Mutations in an antibody Fv modelled against a Sordariales Cyanovirin-N domain-containing protein

The target is a Cyanovirin-N domain-containing protein from Sordariales, possibly a single domain of it: MRFSAAYVLALSAYVAATPASEVPAPLEVRQSLPSINYRSFVNGACSGSGTVFNSRVNACSVLPGASTRLETRPGICTVRIWQNPGCSGSSRTMSYNVCADTRNYNSIRVTCT

The starting Fv, with heavy (HC) and light (LC) chains each numbered sequentially: VH: QVQLQQSGPGLVKPSGTLSLTCAVSGAPIRPLFLLSWVRQSPGRGLEWIGGITGSGSTDYSPSLKSRVTMSVDQPKNQFSLHLTSVTAADTAVYYCARSYKRMDYWGQGTLVTVSS VL: DIQLTQSPSSLSVSVGDRVTITCRASQAIYSSLAWYQQKPGKAPKLLLYAASSLQSGVPSRFSGSGSGTDFTLTISSLQPEDFATYYCQHDGEYYFFGGGTKVEIK

Predicted starting complex, target first:
């Protein structure tokens, strides 16, 4: 694990669902994908402050931490955590606002319809 | 390879302060690492004292919380334990440990004796 | 606080025996339990985490089971290097250790 888990993009992380050729000029916010936040903790109980991550849609990201809580309602999105890096192996879907033990999970992907 | 090397005095006077340092080599201390101290008294089991994250957030065992402080020095890649007002009951082997999802690296252990 | 009660506190066994050690939590901890092996003069070594997941490099004769409050470490066929003290640990908000189980040669 080499990257710093520094956080926090204040606001607008939306990814993948906007075609590059259609990115509009400033001051237009018409439809954005949900900004999906999750918090990872060094303990197994989702206790304390934790570290917030903002997910890019369709990107496979490293899932740090011994426990993780999905803190944004996923809406049209599904948040899956995966055994192996690179979103492979066994997986499960995360429930909103439920602490998940992530000792056995090493990657996370958000997909939206 | 990651190694944890402990240092600090092995003898502390009653009512004094126990101070230990753990130097990490082979990898940097990262914000979501938990850096723990665990002790073991002779003939007794293991007791987690507390931990500090690479980012500096602390979490201490409820039974020791009033006497424990921990710190991390990211430039030196080290973390430290201070336990105040020690008594003979604090005589133990002290271990530092690093967790990323699980406690996967441990220091060599330091016997600290609290004695006049 | 969560109390972890290990049993037995010690046992005398022979090489090749099946060894079973139990750990009971005073309240539900679901699967947030680890097992450690410790030999004299050495730091503890992680064997299993998340109740049943085997740490890298640990022989497959070690296995773990349980969820909720009742957990078991099993050594299917004891080897000479397995004589040691074994500890369970809850790895939730705080870390609590069981009292240990000393596995001795008969």
């Amino acid at each position: 694990m080499r990257f710093s888990a520094a956080y926090v993009l204040a606001l607008s992380a939306y990814v993948a669902a906007t075609p590059a050729s259609e990115v509009p000029a400033p001051l237009e916010v018409r439809q954005s994908l949900p900004s999906i936040n999750y918090r990872s903790f060094v303990n197994g109980a989702c206790s304390g402050s934790g570290t917030v991550f903002n997910s890019r849609v369709n990107a496979c990201s490293v899932l740090p931490g011994a426990s993780t809580r999905l803190e944004t309602r996923p809406g049209i999105c599904t948040v899956r955590i995966w055994q192996n890096p690179g979103c492979s192996g066994s997986s499960r879907t995360m429930s909103y606002n439920v602490c998940a033990d992530t000792r056995n999970y090493n990657s996370i992907r958000v997909t939206c319809t | 390879q990651v190694q944890l090397q402990q240092s600090g005095p092995g003898l502390v006077k009653p009512s004094g302060t126990l101070s230990l340092t753990c130097a990490v080599s082979g990898a940097p201390i990262r914000p979501l690492f938990l850096l723990s101290w665990v002790r073991q008294s002779p003939g007794r089991g293991l007791e987690w004292i507390g931990g500090i994250t690479g980012s500096g957030s602390t979490d201490y065992s409820p039974s020791l919380k009033s006497r424990v402080t921990m710190s991390v020095d990211q430039p030196k890649n080290q973390f430290s334990l201070h336990l105040t007002s020690v008594t003979a009951a604090d005589t133990a082997v002290y271990y530092c440990a690093r967790s990323y999802k699980r406690m996967d690296y441990w220091g060599q252990g330091t016997l600290v004796t609290v004695s006049s | 606080d969560i109390q972890l009660t290990q049993s037995p506190s010690s046992l005398s066994v022979s090489v090749g025996d099946r060894v079973t050690i139990t750990c009971r939590a005073s309240q539900a901890i679901y699967s947030s339990l680890a097992w450690y092996q410790q030999k004299p003069g050495k730091a503890p070594k992680l064997l299993l985490y998340a109740a049943s997941s085997l740490q890298s490099g640990v022989p497959s004769r070690f296995s773990g089971s349980g969820s909720g409050t009742d957990f078991t470490l099993t050594i299917s066929s004891l080897q000479p290097e397995d004589f040691a003290t074994y500890y369970c640990q809850h790895d939730g908000e705080y870390y609590f250790f069981g009292g240990g189980t000393k596995v001795e040669i008969k």

Every structure and effect on binding described here is a computed estimate, presumably reasonable but never measured.

1. The first design combines HC S57K in CDR-H2 with LC A50F in CDR-L2. HC Ser57 grazes target Ser49, and LC Ala50 grazes target Asp101 and Asn104. The modelled interaction gets much weaker. No reliable pose emerges, perhaps because one of these sites lacks room for a large side chain.

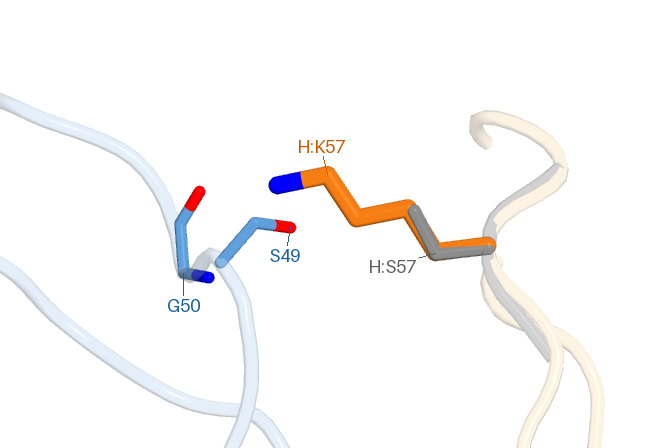
HC S57K near target Ser49 and Gly50, with the old side chain gray, the new one orange and target residues blue. Dashes in these pictures mark polar contacts in a single prediction; the text goes by what most predictions agree on, which may be fewer bonds.

2. HC L32F and HC S57D are applied to the starting sequence. HC Leu32, in CDR-H1, rests against target Val42, Thr51, Phe53 and Pro64, while HC Ser57 only skims the surface. The modelled interaction strengthens, and this becomes the working design. HC Phe32 additionally reaches target Ser40, Phe41 and Gly65, whereas HC Asp57 makes no lasting contact. The ring plausibly covers this largely nonpolar patch more fully.

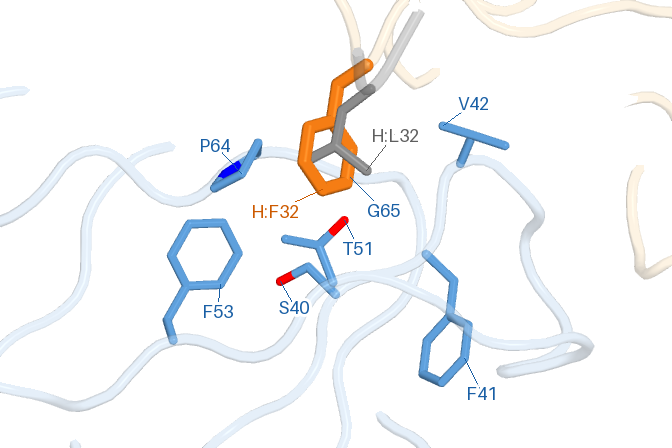
HC L32F among target Ser40, Phe41, Val42, Thr51, Phe53, Pro64 and Gly65.

3. HC S55F, LC Y30S and LC E93R come next. Of the old residues, only LC Glu93 in CDR-L3 steadily engages the target, packing and hydrogen bonding at Ser47. The result is a stronger modelled interaction, and all three mutations are carried forward. LC Arg93 holds target Ser47 through packing and a backbone hydrogen bond, HC Phe55 brushes target Thr51, and LC Ser30 stays clear. Hydrogen bonds also rearrange, with HC Arg102 now bonding to target Asn104 and LC Ser32 to target Gly44, so the gain cannot be assigned to one mutation.

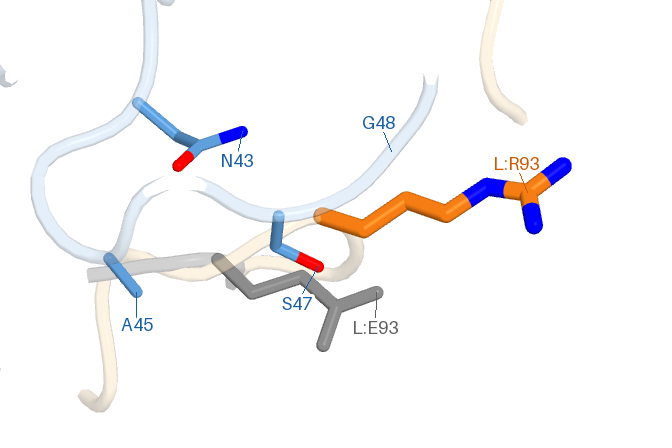
LC E93R beside target Asn43, Ala45, Ser47 and Gly48.

4. This design pairs HC F32Y with LC S32L. HC Phe32 covers the nonpolar patch, and LC Ser32, in CDR-L1, bonds to the target's Gly44 backbone and touches Ala45. The modelled interaction weakens, so neither is kept. HC Tyr32 retains only target Pro64, and LC Leu32 packs against target Gly44 and Ala45 without the hydrogen bond. Either loss could be responsible.

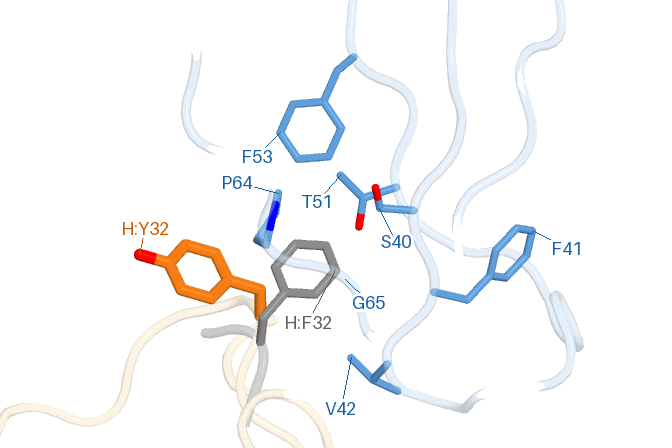
HC F32Y with target Val42, Thr51, Phe53, Pro64 and their neighbours.

5. HC Y100I accompanies LC D91E. HC Tyr100, in CDR-H3, lightly touches target Leu63, Pro64 and Gly65; LC Asp91, in CDR-L3, forms a salt bridge with target Arg103 and a backbone bond with Gly44. A weaker modelled interaction follows, leaving the working design in place. LC Glu91 preserves both links, but HC Ile100 makes no steady contact and HC Arg102 releases target Arg103 and Asn104. The longer acid may disturb its surroundings, or the tyrosine may support its loop.

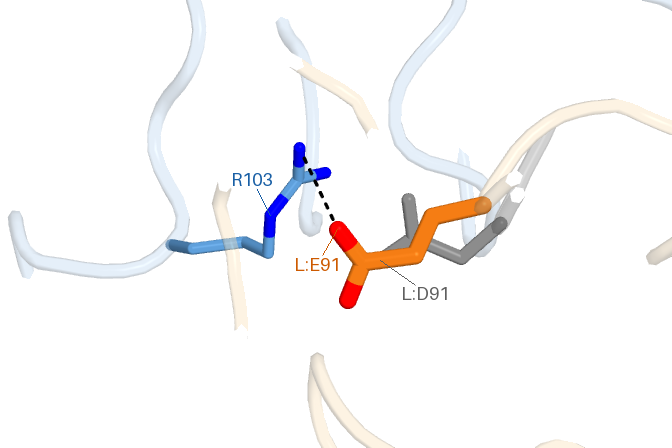
LC D91E next to target Arg103.

6. The mutations here are HC F32W, HC R102Y and LC Y95M. HC Phe32 lies on the nonpolar patch, HC Arg102 packs against target Arg103 and bonds to Asn104, and LC Tyr95 touches target Asn43. The modelled interaction is essentially unchanged, and the working design stands. HC Trp32 covers much the same surface and LC Met95 still meets Asn43, while HC Tyr102 makes only glancing contact. LC Asp91 gains bonds to target Gly44 and Ala45, so gains and losses may cancel.

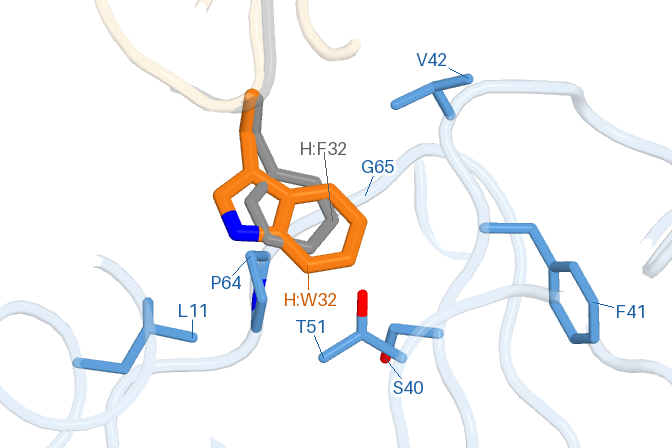
HC F32W with target Ser40, Phe41, Val42, Thr51, Pro64 and nearby residues.

7. HC F32L, HC K101Q and LC D91L are made together. They replace the ring on the nonpolar patch, the acid paired with target Arg103, and a CDR-H3 lysine that bonds to the backbone of target Leu63, Gly65, Thr102 and Tyr105. The modelled interaction becomes far weaker. No pose is credible. Since the starting design docks with HC Leu32, the lost charges are the likelier cause: an ammonium group suits a cluster of backbone carbonyls, and leucine cannot form a salt bridge.

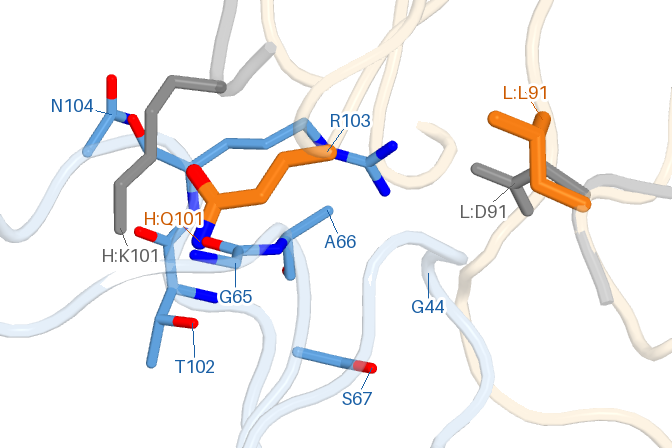
HC K101Q and LC D91L near target Gly44, Gly65, Thr102 and Arg103.

8. HC Y100E is combined with LC H90F in CDR-L3. Both old residues are peripheral, HC Tyr100 skimming target Leu63 to Gly65 and LC His90 skimming target Ala45. The modelled interaction gets weaker and the pair is dropped. Neither replacement holds the target, the pose moves, and HC Arg102 and LC Ser32 lose their hydrogen bonds. The original residues may help position their loops.

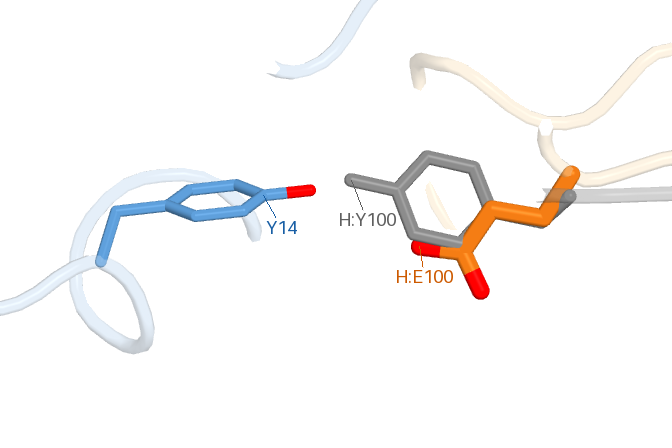
HC Y100E with target Tyr14.

9. LC S32R and LC G92Y enlarge two small residues. LC Ser32 bonds to the target's Gly44 backbone, and LC Gly92 lies lightly against target Asn43, Ala45 and Ser47. This weakens the modelled interaction sharply. In a displaced pose, LC Arg32 keeps the bond and reaches target Asp101 but sits close to the positive Arg103, while LC Tyr92 merely grazes target Ala45. Charge repulsion and crowding are both plausible.

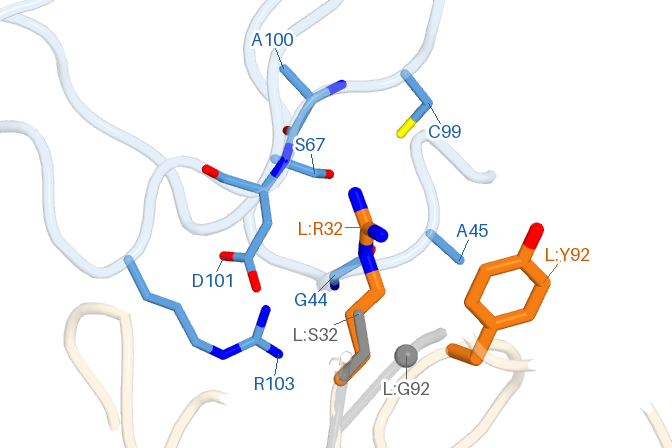
LC S32R and LC G92Y near target Gly44, Ala45, Asp101 and Arg103.

10. HC D57S restores the original serine, alongside the framework mutation LC Y49L. HC Asp57 has no steady partner, whereas LC Tyr49 packs against target Arg103 and bonds to Asn104. The modelled interaction grows stronger, making this the working design. LC Leu49 keeps the packing without the bond, HC Ser57 remains free, and LC Arg93 extends to target Gly48. Leucine may suit the aliphatic part of Arg103, but the contacts do not clearly explain the gain.

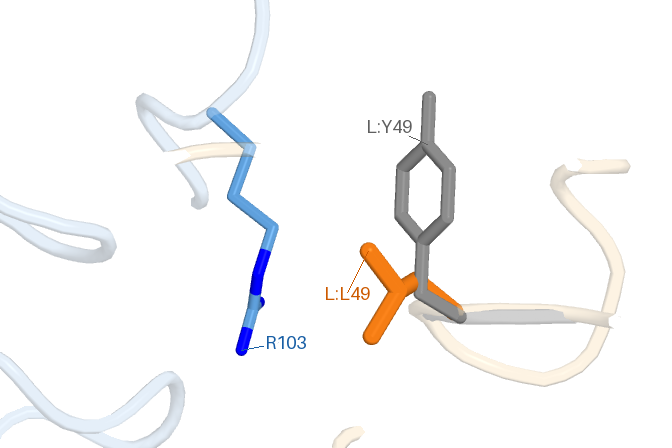
LC Y49L against target Arg103.

11. HC R30M and HC P31L are joined by LC Y95D. The two HC residues make no sustained target contact, and LC Tyr95 rests on target Asn43. The modelled interaction is far weaker, and no dependable pose is found. Removing the proline may reshape the loop carrying HC Phe32, or aspartate may be a poor substitute for the packing at Asn43.

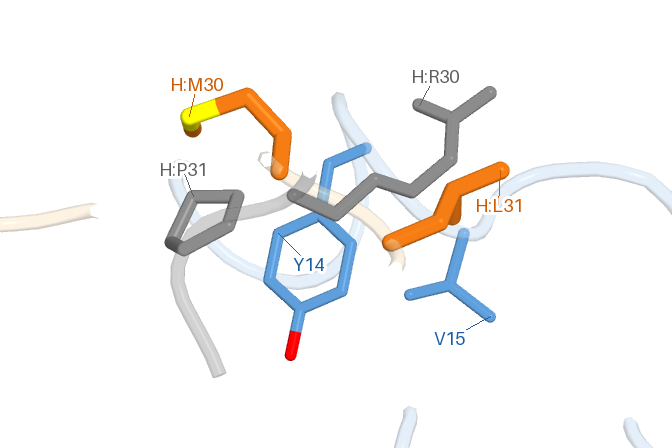
HC P31L and HC R30M with target Tyr14 and Val15.

12. HC L34I and LC D91N are both chemically modest. HC Leu34, in CDR-H1, packs against target Val42, and LC Asp91 engages target Gly44 and Arg103. The modelled interaction gets much weaker. HC Ile34 still meets Val42, but LC Asn91 loses both the salt bridge and the backbone bond, and LC Arg93 stops packing against target Ser47 and Gly48. Because asparagine is close to aspartate in size, the missing charge is the probable cause.

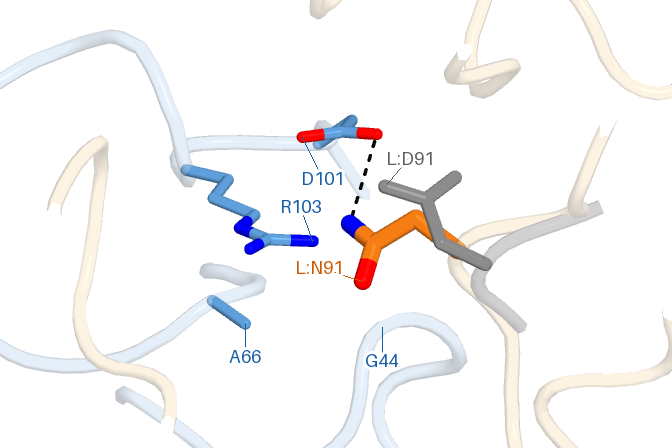
LC D91N near target Gly44, Ala66, Asp101 and Arg103.

13. This design carries HC Y100N, HC R102W and LC D91Y. HC Tyr100 brushes the target's Pro64 loop, HC Arg102 contacts target Arg103 and Asn104, and LC Asp91 supplies the salt bridge. A far weaker modelled interaction results, without a trustworthy pose. Losing the acid may suffice, although bulky rings could also crowd target Arg103.

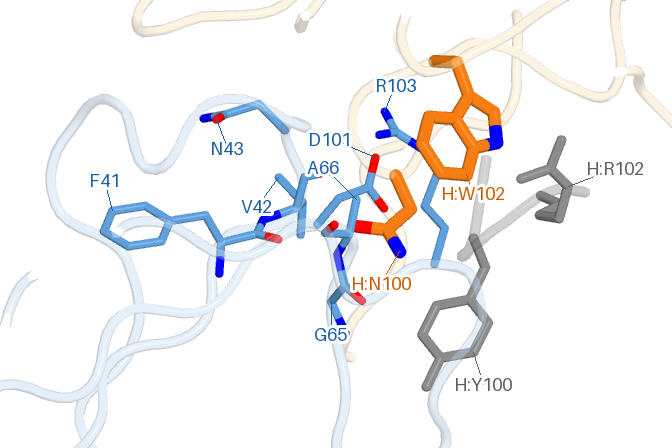
HC Y100N and HC R102W near target Val42, Asn43, Gly65 and Arg103.

14. HC F32Y is tried with LC D91H and LC R93S. HC Phe32 now touches target Thr51, Phe53 and Pro64, LC Asp91 pairs with target Arg103, and LC Arg93 lies along target Ser47 and Gly48. The modelled interaction weakens greatly. The pose changes, with HC Tyr32 packing broadly and bonding to target Thr51, LC His91 bonding to target Asp101, and LC Ser93 hardly engaged. The new hydrogen bonds apparently cannot replace the salt bridge and the arginine's packing.

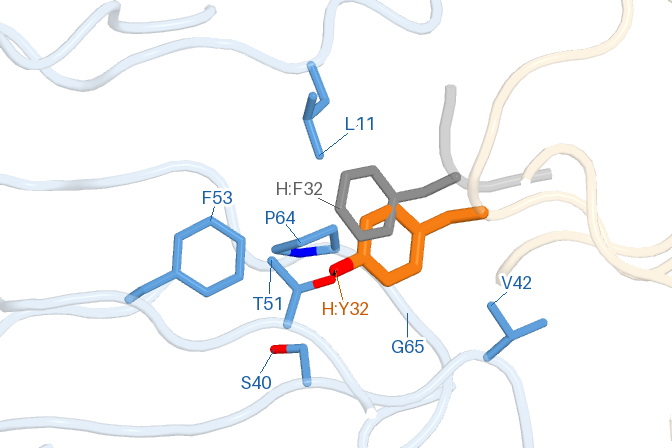
HC F32Y with target Ser40, Val42, Thr51, Phe53, Pro64 and adjacent residues.

15. HC F32L and LC R93V shrink the residues resting, respectively, on target Thr51, Phe53 and Pro64 and on target Ser47 and Gly48. The modelled interaction comes out weaker, and both are discarded. HC Leu32 keeps those contacts and adds target Val42, while LC Val93 touches only Ser47 and loses the backbone bond. Smaller side chains probably cover less surface, though their effects are not separated.

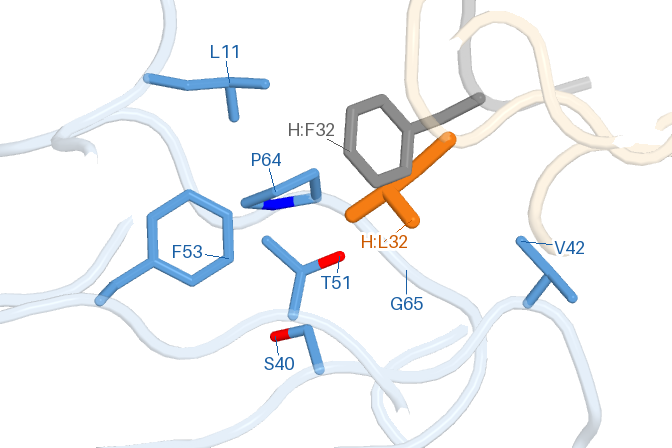
HC F32L with target Val42, Thr51, Phe53, Pro64 and surrounding residues.

16. HC P31D, HC F55S and HC K101E are introduced together. HC Pro31 has no steady contact, HC Phe55 grazes target Thr51, and HC Lys101 bonds to the backbone of target Leu63, Gly65, Thr102 and Tyr105. The modelled interaction becomes much weaker, and no convincing pose remains. Glutamate cannot donate those bonds and would probably repel the carbonyl oxygens, although losing the proline may contribute.

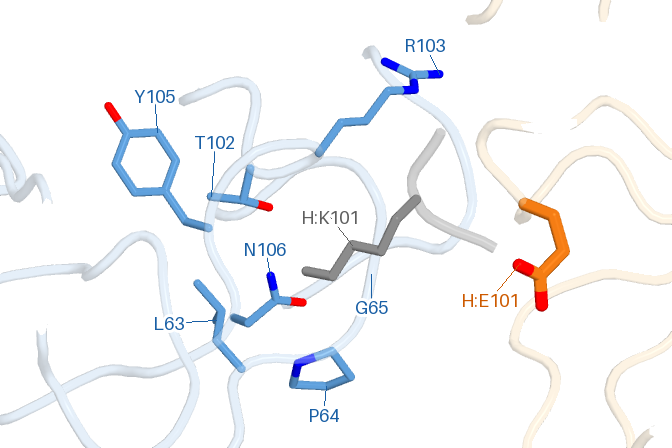
HC K101E among target Leu63, Pro64, Gly65, Thr102, Arg103, Tyr105 and Asn106.

The best overall is design 10, which carries HC L32F and S55F with LC Y30S, Y49L and E93R. Its modelled interaction is far stronger than at the start, and its interface is confidently predicted.

Its sequence is: VH: QVQLQQSGPGLVKPSGTLSLTCAVSGAPIRPFFLLSWVRQSPGRGLEWIGGITGFGSTDYSPSLKSRVTMSVDQPKNQFSLHLTSVTAADTAVYYCARSYKRMDYWGQGTLVTVSS VL: DIQLTQSPSSLSVSVGDRVTITCRASQAISSSLAWYQQKPGKAPKLLLLAASSLQSGVPSRFSGSGSGTDFTLTISSLQPEDFATYYCQHDGRYYFFGGGTKVEIK

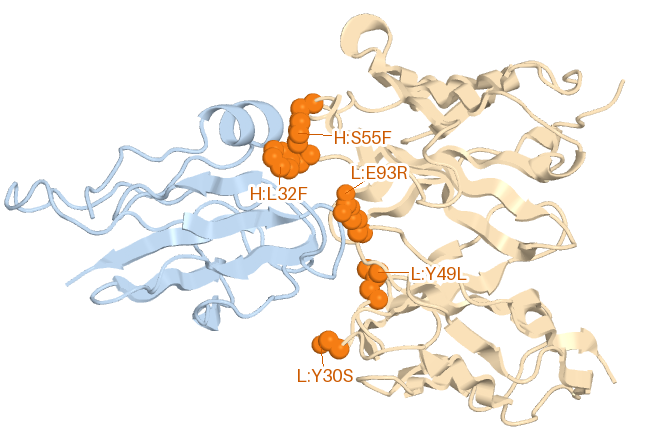
The final complex, with the target pale blue, the binder pale orange and side chains that differ from the start as orange spheres.

Against this target, the predictions favor a lysine at HC 101 to meet the backbone of target Leu63, Gly65, Thr102 and Tyr105, and an aspartate at LC 91 to pair with target Arg103. Every design replacing either has a weaker modelled interaction, though always alongside other mutations. Around these anchors, they favor phenylalanine, or possibly tryptophan, at HC 32 over target Thr51, Phe53 and Pro64, an aliphatic residue at HC 34 on target Val42, and leucine at LC 49 against target Arg103.

Along the target's loop from Asn43 to Gly48, the preferred residues are serine at LC 32, glycine at LC 92, arginine at LC 93 and a packing side chain at LC 95. Arginine at HC 102 contacts target Asn104 but appears replaceable. The predictions argue against removing either anchoring charge, placing a positive charge at LC 32 near target Arg103, adding bulk at LC 50 or 92, and replacing HC Pro31 or Tyr100.